Client: My target is a DUF4440 domain-containing protein from Actinomycetes, possibly just one domain of it: MSATDLDEFTQLYERHVGFVRTGDMRSALADMAPDRLPTVFDGVDVPRSPVERAEIVNVYADGDRRVGEAVYHLASGPLGLRSTWELREGRWLATGLENFSPDPGSASTSPGTGAPS

My starting binder is a nanobody: QVQLQESGGGLVQPGGSLRLSCAASGFTFDFLVMSWVRQAPGEGREWVSTIYQDGSRKYYADSVEGRFTIARDNVKNTLYLLMDSLKSDDTAVYYCARLADPSERGLKTYWGQGTQVTVSS

In silico complex, binder last:
Amino acid sequence: MSATDLDEFTQLYERHVGFVRTGDMRSALADMAPDRLPTVFDGVDVPRSPVERAEIVNVYADGDRRVGEAVYHLASGPLGLRSTWELREGRWLATGLENFSPDPGSASTSPGTGAPS
Amino acid sequence: QVQLQESGGGLVQPGGSLRLSCAASGFTFDFLVMSWVRQAPGEGREWVSTIYQDGSRKYYADSVEGRFTIARDNVKNTLYLLMDSLKSDDTAVYYCARLADPSERGLKTYWGQGTQVTVSS
Repeated sequence: MSATDLDEFTQLYERHVGFVRTGDMRSALADMAPDRLPTVFDGVDVPRSPVERAEIVNVYADGDRRVGEAVYHLASGPLGLRSTWELREGRWLATGLENFSPDPGSASTSPGTGAPS
Repeated sequence: QVQLQESGGGLVQPGGSLRLSCAASGFTFDFLVMSWVRQAPGEGREWVSTIYQDGSRKYYADSVEGRFTIARDNVKNTLYLLMDSLKSDDTAVYYCARLADPSERGLKTYWGQGTQVTVSS
């Protein structure tokens, strides 16, 4: 996988996370695949208002797809949101969303009290 | 209350044309992304087309591109699907959908009741 391709996606993903952090839902929705919009949020928690802090914790390639993982810090606690992206007509568009449990430190540390639910 | 009502379906011969309408109420129409989705008998739902808030971005499923045109009239709060060169495979119930509304602080999709399109010789 070309480093240039991942760098280009990372810049786009940083911008996208900014839209979500500031509550710019119009711009955030414009980054999503039009065919997936009717159902992509089913069963997924997302920030519903601006949050003070967001951090990107991982960006990687999965075959032809790209994956971005960000943690949004809400008053109710951290919200992990993983998005899967596909290249469509020269644009990276988000095609899937799921939540994950944020780790506060190294990848080997897991939140034990949240996992058994 | 958000309401979506589709109309304009019917029986048409292959090669014919129809225009579907979706009257919207209970929300600020011109701020929202709108879609058409269809469901053929015994099948899952299939995305047909999406139009963004100002009408400048329009997207179509491969199966309908070049034959269908999505449009919106933000003065009349109405979404349209202009269908040309209809084929038997287009037979389905057609639903309009209203996607996320930032003013409602949610990302809830609202669906109409659907309008039947039947293409048969």

Where does it sit?

Consultant: On a helical patch around target M25 and R26, and on loops carrying target P34, D35, L37, P38, F41 and V46. Numbering runs sequentially along each chain, with no antibody scheme. All structures and outcomes here are model predictions, not measurements.

Client: What happens with S35→Y in CDR1 and L99→Y in CDR3?

Consultant: The pair is predicted to weaken binding greatly. Binder S35 only grazes target P34 and P38, while binder L99 rests against target L37 and P38. With both tyrosines, the nanobody has no reliable placement. Two large rings may crowd this loop, but neither can be blamed alone.

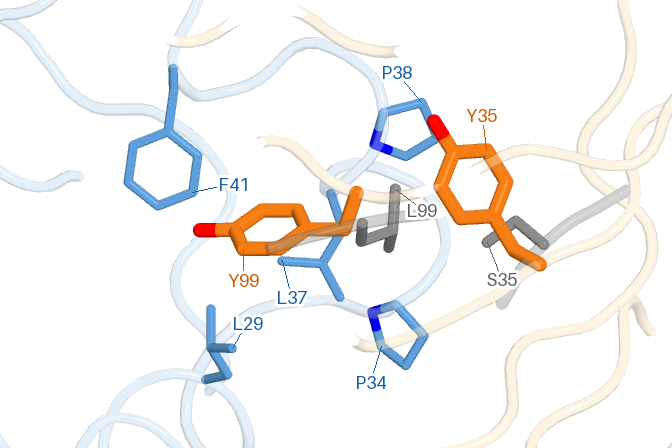
L99→Y and S35→Y are shown near target P34, L37 and P38, with old side chains gray, new ones orange and target residues blue. Each close-up shows one of several predicted models, with close polar atoms joined by dashes; only those that persist from model to model count as bonds in the text.

Client: And T109→G, in CDR3 of the starting design?

Consultant: That is predicted to weaken binding sharply. Binder T109 lies against target P38 and hydrogen-bonds to its backbone. Glycine has no side chain for either job and makes the chain more flexible, which may explain why no dependable pose emerges.

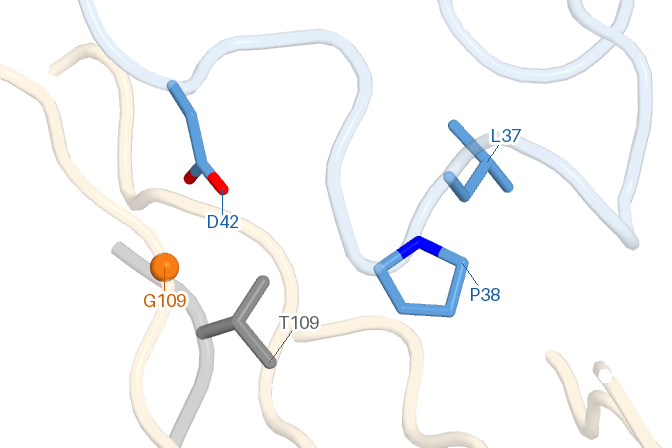
T109→G is shown with target L37, P38 and D42.

Client: What about Y52→D, Q53→S and S56→T, all in CDR2?

Consultant: Predicted binding is about unchanged, so the start remains the best design so far. Binder position 52 loses its contact with target P34, the shorter serine at 53 only brushes target R26, and position 56 has no lasting contact either way. The lost packing seems dispensable, unless the mutations offset one another.

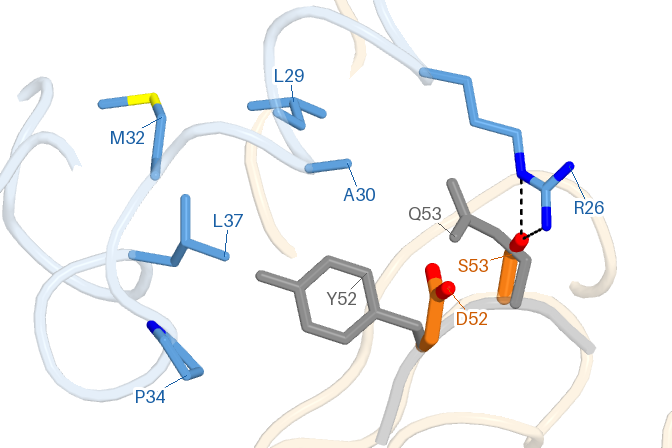
Y52→D and Q53→S are shown near target R26, A30 and P34.

Client: What does S56→T do alone?

Consultant: It is predicted to strengthen binding, and this variant becomes the best design so far. The contacts don't explain why. Neither serine nor threonine steadily touches the target, binder W47 loses its hydrogen bond to the target P34 backbone, and binder Q53 leaves target R26.

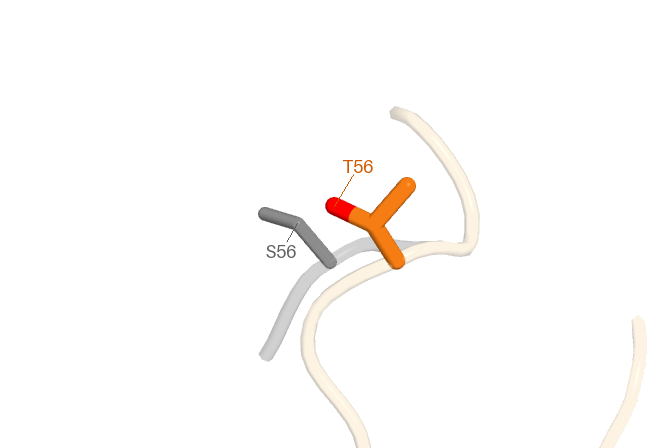
S56→T is shown with no target residue close enough to draw.

Client: Keeping T56, what about E104→R in CDR3?

Consultant: A large weakening is predicted. Binder E104 has no stable target contact, yet the arginine variant cannot be placed with confidence. Reversing the charge might disturb CDR3, but the contacts offer no explanation.

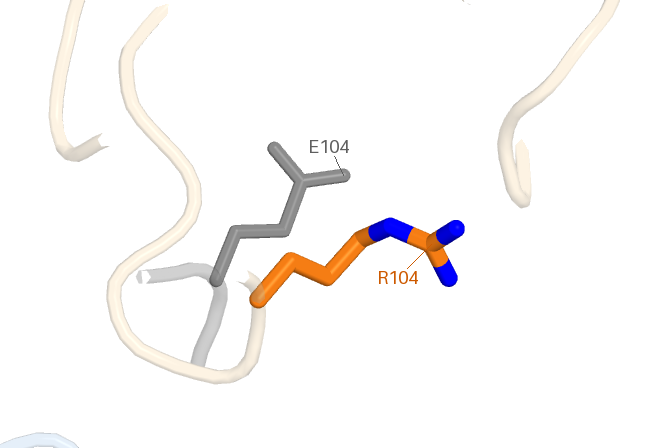
E104→R is shown with no target residue within drawing range.

Client: How does T50→Y in CDR2 fare?

Consultant: Binding is predicted to weaken greatly. Binder T50 sits against target P34 and hydrogen-bonds to its backbone. Tyrosine also has a hydroxyl, but carries it beyond a large ring, probably too far out to keep that bond. No convincing pose remains.

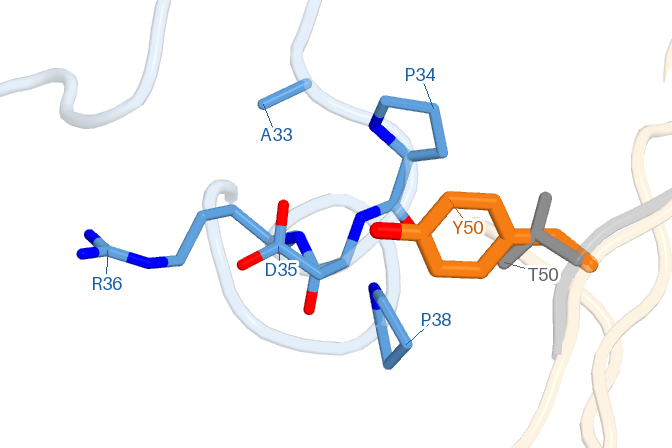
T50→Y is laid onto the earlier design's pose, near target P34, D35 and P38.

Client: And Y52→I, R57→M and Y59→F in CDR2?

Consultant: Together they are predicted to weaken binding severely, leaving the pose uncertain. Both binder tyrosines lie against target P34, while binder R57 has no steady contact. The variant sheds a ring, two hydroxyls and a charge at once, so the cause is unresolved.

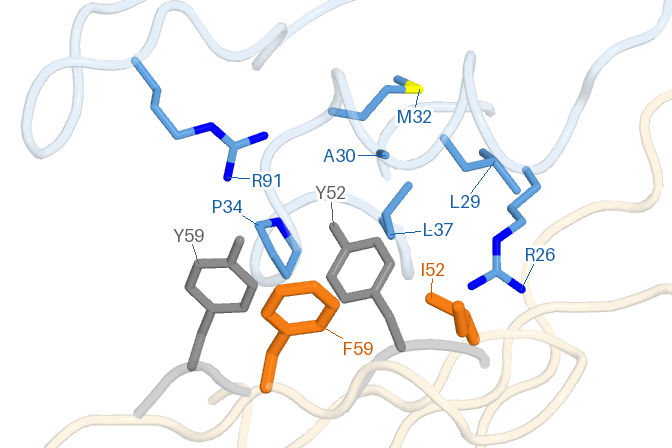
Y52→I and Y59→F are shown near target L29, A30 and P34.

Client: Suppose we combine Y52→Q and Y59→N with L107→Y in CDR3?

Consultant: That is predicted to weaken binding. Binder Y107 keeps the leucine's contact with target F41, adds target V46 and R48, and hydrogen-bonds to the V46 backbone. Binder N59 still meets target P34, and binder W47 regains its hydrogen bond there. However, binder Q52 leaves P34 and only grazes target A30, binder P102 loses target L29, and binder D62 approaches target E89, another negative charge. Those costs may outweigh the added contacts.

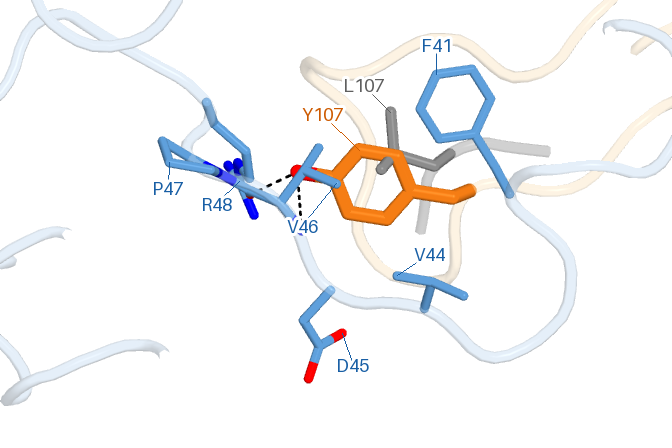
L107→Y is shown with target F41, V46 and R48.

Client: What about T109→I?

Consultant: Predicted binding weakens sharply, with no reliable pose. Isoleucine is branched like threonine but lacks its hydroxyl. Taken with the glycine variant, this suggests that binder T109 matters for its hydrogen bond to the target P38 backbone, which nonpolar bulk cannot replace.

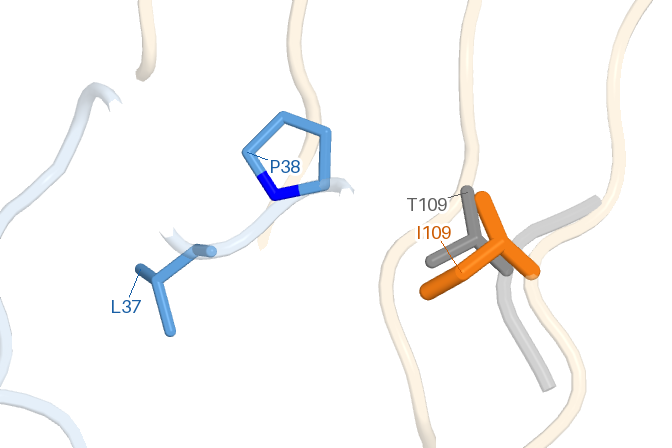
T109→I is shown beside target L37 and P38.

Client: And S35→R in CDR1, with L99→I and R105→T in CDR3?

Consultant: This set is predicted to weaken binding greatly. Beforehand, binder L99 covers target L37 and P38, while binder S35 and R105 just brush target P38 and R48, respectively. Afterward, the placement is uncertain. A charged arginine may be poorly tolerated beside that nonpolar patch, though its effect isn't isolated.

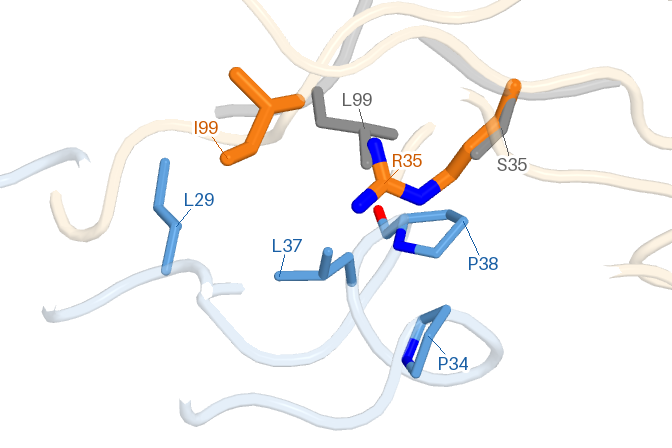
L99→I and S35→R are laid onto the earlier design's pose, near target P34, L37 and P38.

Client: How about S35→I, Y59→R and R105→I?

Consultant: They are predicted to weaken binding by a wide margin, and no clear pose emerges. Of these binder positions, only Y59 has a firm contact to lose, with target P34. Aromatic rings fit well against proline, so arginine may be a poor substitute, but either isoleucine could contribute.

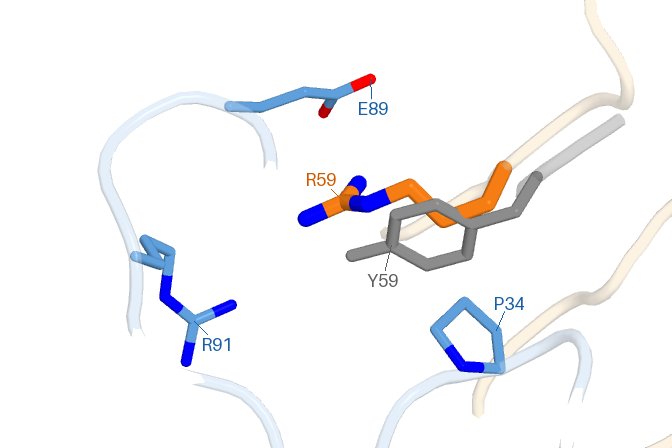
Y59→R is shown with target P34, E89 and R91.

Client: What do P102→W and T109→H do in CDR3?

Consultant: The prediction is much weaker binding, without a trustworthy pose. Binder P102 lies against target M25 and L29, where tryptophan would need far more room. Histidine also replaces the threonine that bonds to target P38, and the single mutations at binder position 109 suggest that loss could be enough.

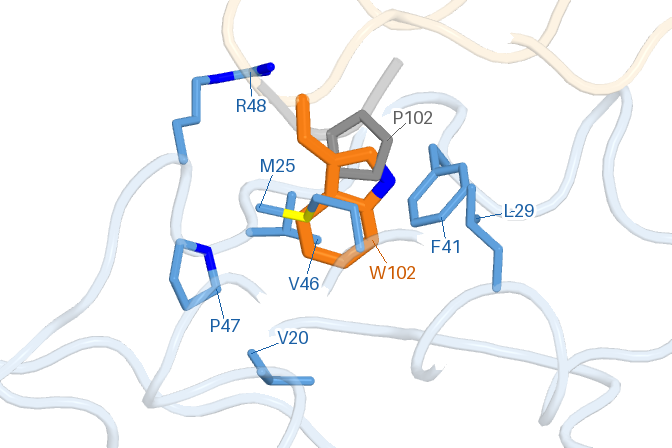
P102→W is shown near target M25, L29 and F41.

Client: And T50→E in CDR2 with E104→Y in CDR3?

Consultant: These are predicted to weaken binding heavily, and the nanobody's position becomes uncertain. Glutamate brings a longer, charged side chain that normally cannot donate a hydrogen bond to the target P34 backbone. But binder position 104 is sensitive even without a steady contact, so either mutation may be responsible.

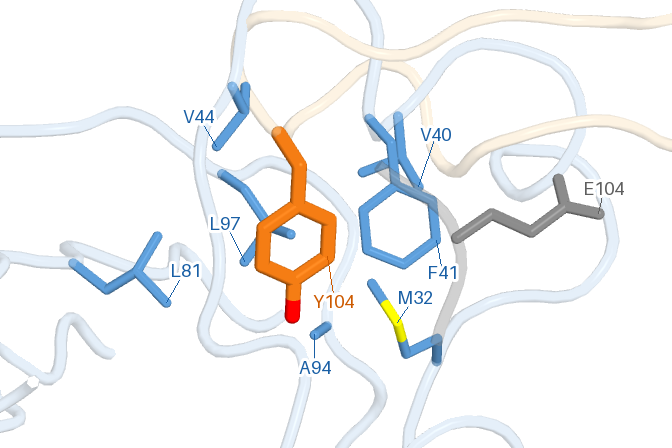
E104→Y is laid onto the earlier design's pose, near target V40, F41 and V44.

Client: What about V33→W in CDR1 with L99→M in CDR3?

Consultant: Binding is predicted to weaken. Binder W33 reaches target P34 and L37, where valine has no steady contact, and binder M99 keeps the leucine's contacts with target L37 and P38. Meanwhile, binder Y52 loses target P34. The tryptophan may be displacing a neighbor, though the contacts don't fully explain the decline.

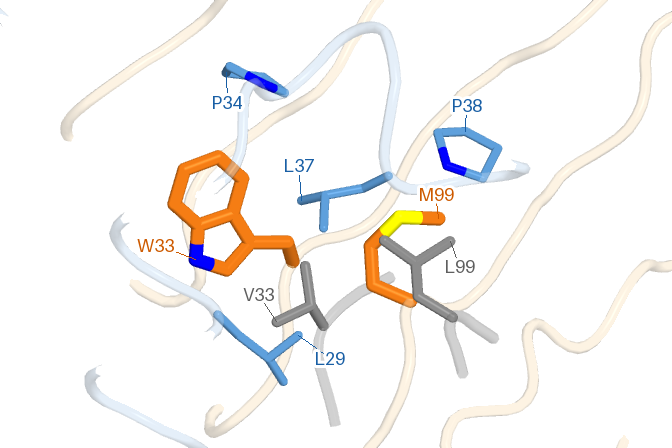
L99→M and V33→W are shown with target P34, L37 and P38.

Client: And Q53→T in CDR2, with S103→R and E104→D in CDR3?

Consultant: That combination is predicted to weaken binding greatly, with no dependable placement. None of these residues steadily touches the target in the best design so far, so direct contacts don't explain it. An altered CDR3 shape is one possibility.

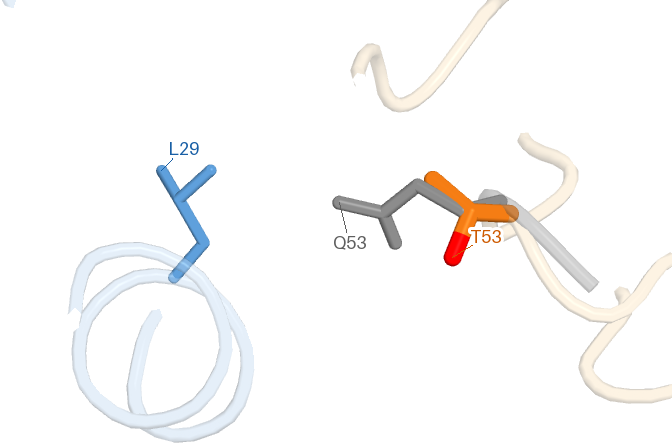
Q53→T is laid onto the earlier design's pose, near target L29.

Client: What happens with S35→F, Y59→W and P102→R, one in each CDR?

Consultant: They are predicted to strengthen binding greatly, and all three join T56 in the best design so far. Binder F35 presses against target L37 and P38, where serine hardly reaches, and binder W59 keeps a ring on target P34. Binder R102 gives up the proline's contacts with target M25 and L29.

The pose also shifts. Binder L32 gains target L29, binder Y52 moves from target P34 to touch A30 and hydrogen-bond to its backbone, and binder L99 leaves target L37 and P38. Phenylalanine plausibly takes over that nonpolar patch, but no mutation earns the credit alone. Bulk at binder position 35 is evidently tolerable in this combination.

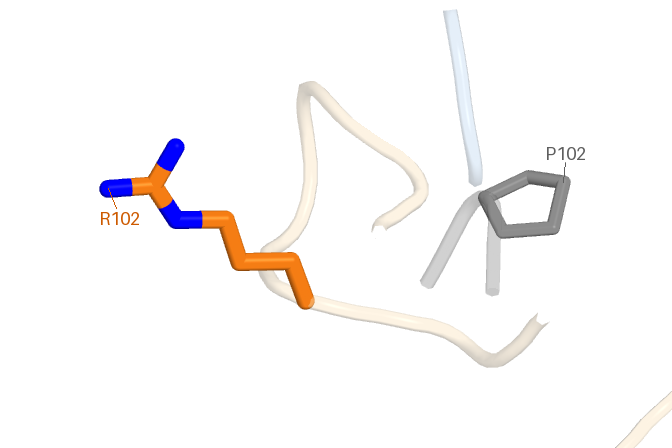
P102→R is shown with the old binder laid onto the new pose and no target residue close enough to draw.

Client: From there, what about Y52→D and R102→D?

Consultant: This pair is predicted to strengthen binding, and both are kept. Binder D52 only brushes target R26, giving up the tyrosine's packing with target R26, L29 and A30 and its hydrogen bonds to the L29 and A30 backbones. Binder D102 hydrogen-bonds through its own backbone to target R48, while binder R105 loses a backbone bond to target V46. Added negative charge near two target arginines may outweigh the losses, although neither new aspartate forms a salt bridge.

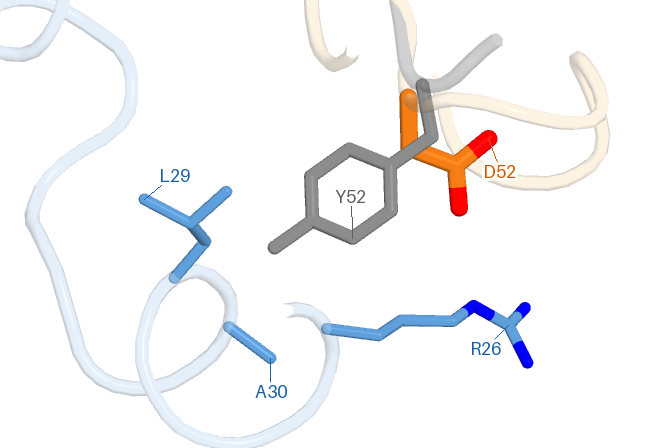
Y52→D is shown with target R26, L29 and A30.

Client: Which design comes out best overall?

Consultant: That one, with far stronger predicted binding than the start and a confidently modelled interface. It carries S35→F, Y52→D, S56→T, Y59→W and P102→D: QVQLQESGGGLVQPGGSLRLSCAASGFTFDFLVMFWVRQAPGEGREWVSTIDQDGTRKWYADSVEGRFTIARDNVKNTLYLLMDSLKSDDTAVYYCARLADDSERGLKTYWGQGTQVTVSS

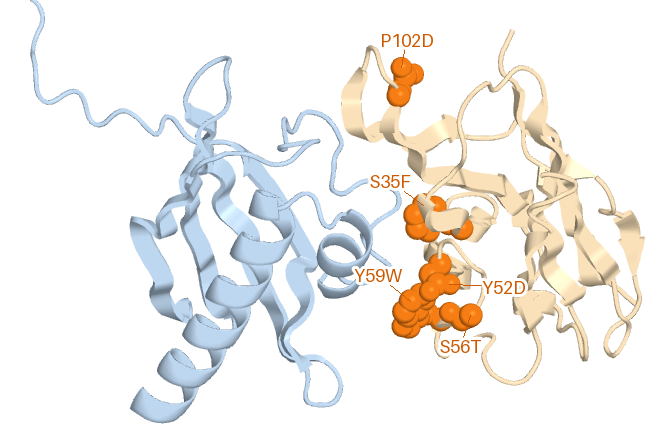
The whole final complex is shown with the target pale blue, the binder pale orange and the side chains that differ from the start as orange spheres.

Client: So what does this target want from a binder?

Consultant: The predictions favor rings and small hydrogen-bonding side chains around its two loop prolines. Binder W47, T50 and W59 surround target P34, with W47 and T50 bonding to its backbone. Binder F35, T109 and W111 meet target P38, with T109 supplying the backbone bond. Nonpolar binder L32, V33, L99 and L107 cover the surface formed by target M25, L29, L37, F41 and V46.

They also favor acidic residues near the target's arginines. Binder D54 forms a salt bridge with target R26, and binder D101 with target R48, which also bonds to the backbones of binder D102 and S103. Threonine is favored at binder position 56, for no evident reason.

The predictions argue against replacing binder T50 or T109, or reversing the charge of binder E104. Changes at binder L99 deserve caution too, though they appear only alongside other mutations. Avoid judging a mutation by added contacts alone, since variants that gain them can still have weaker predicted binding.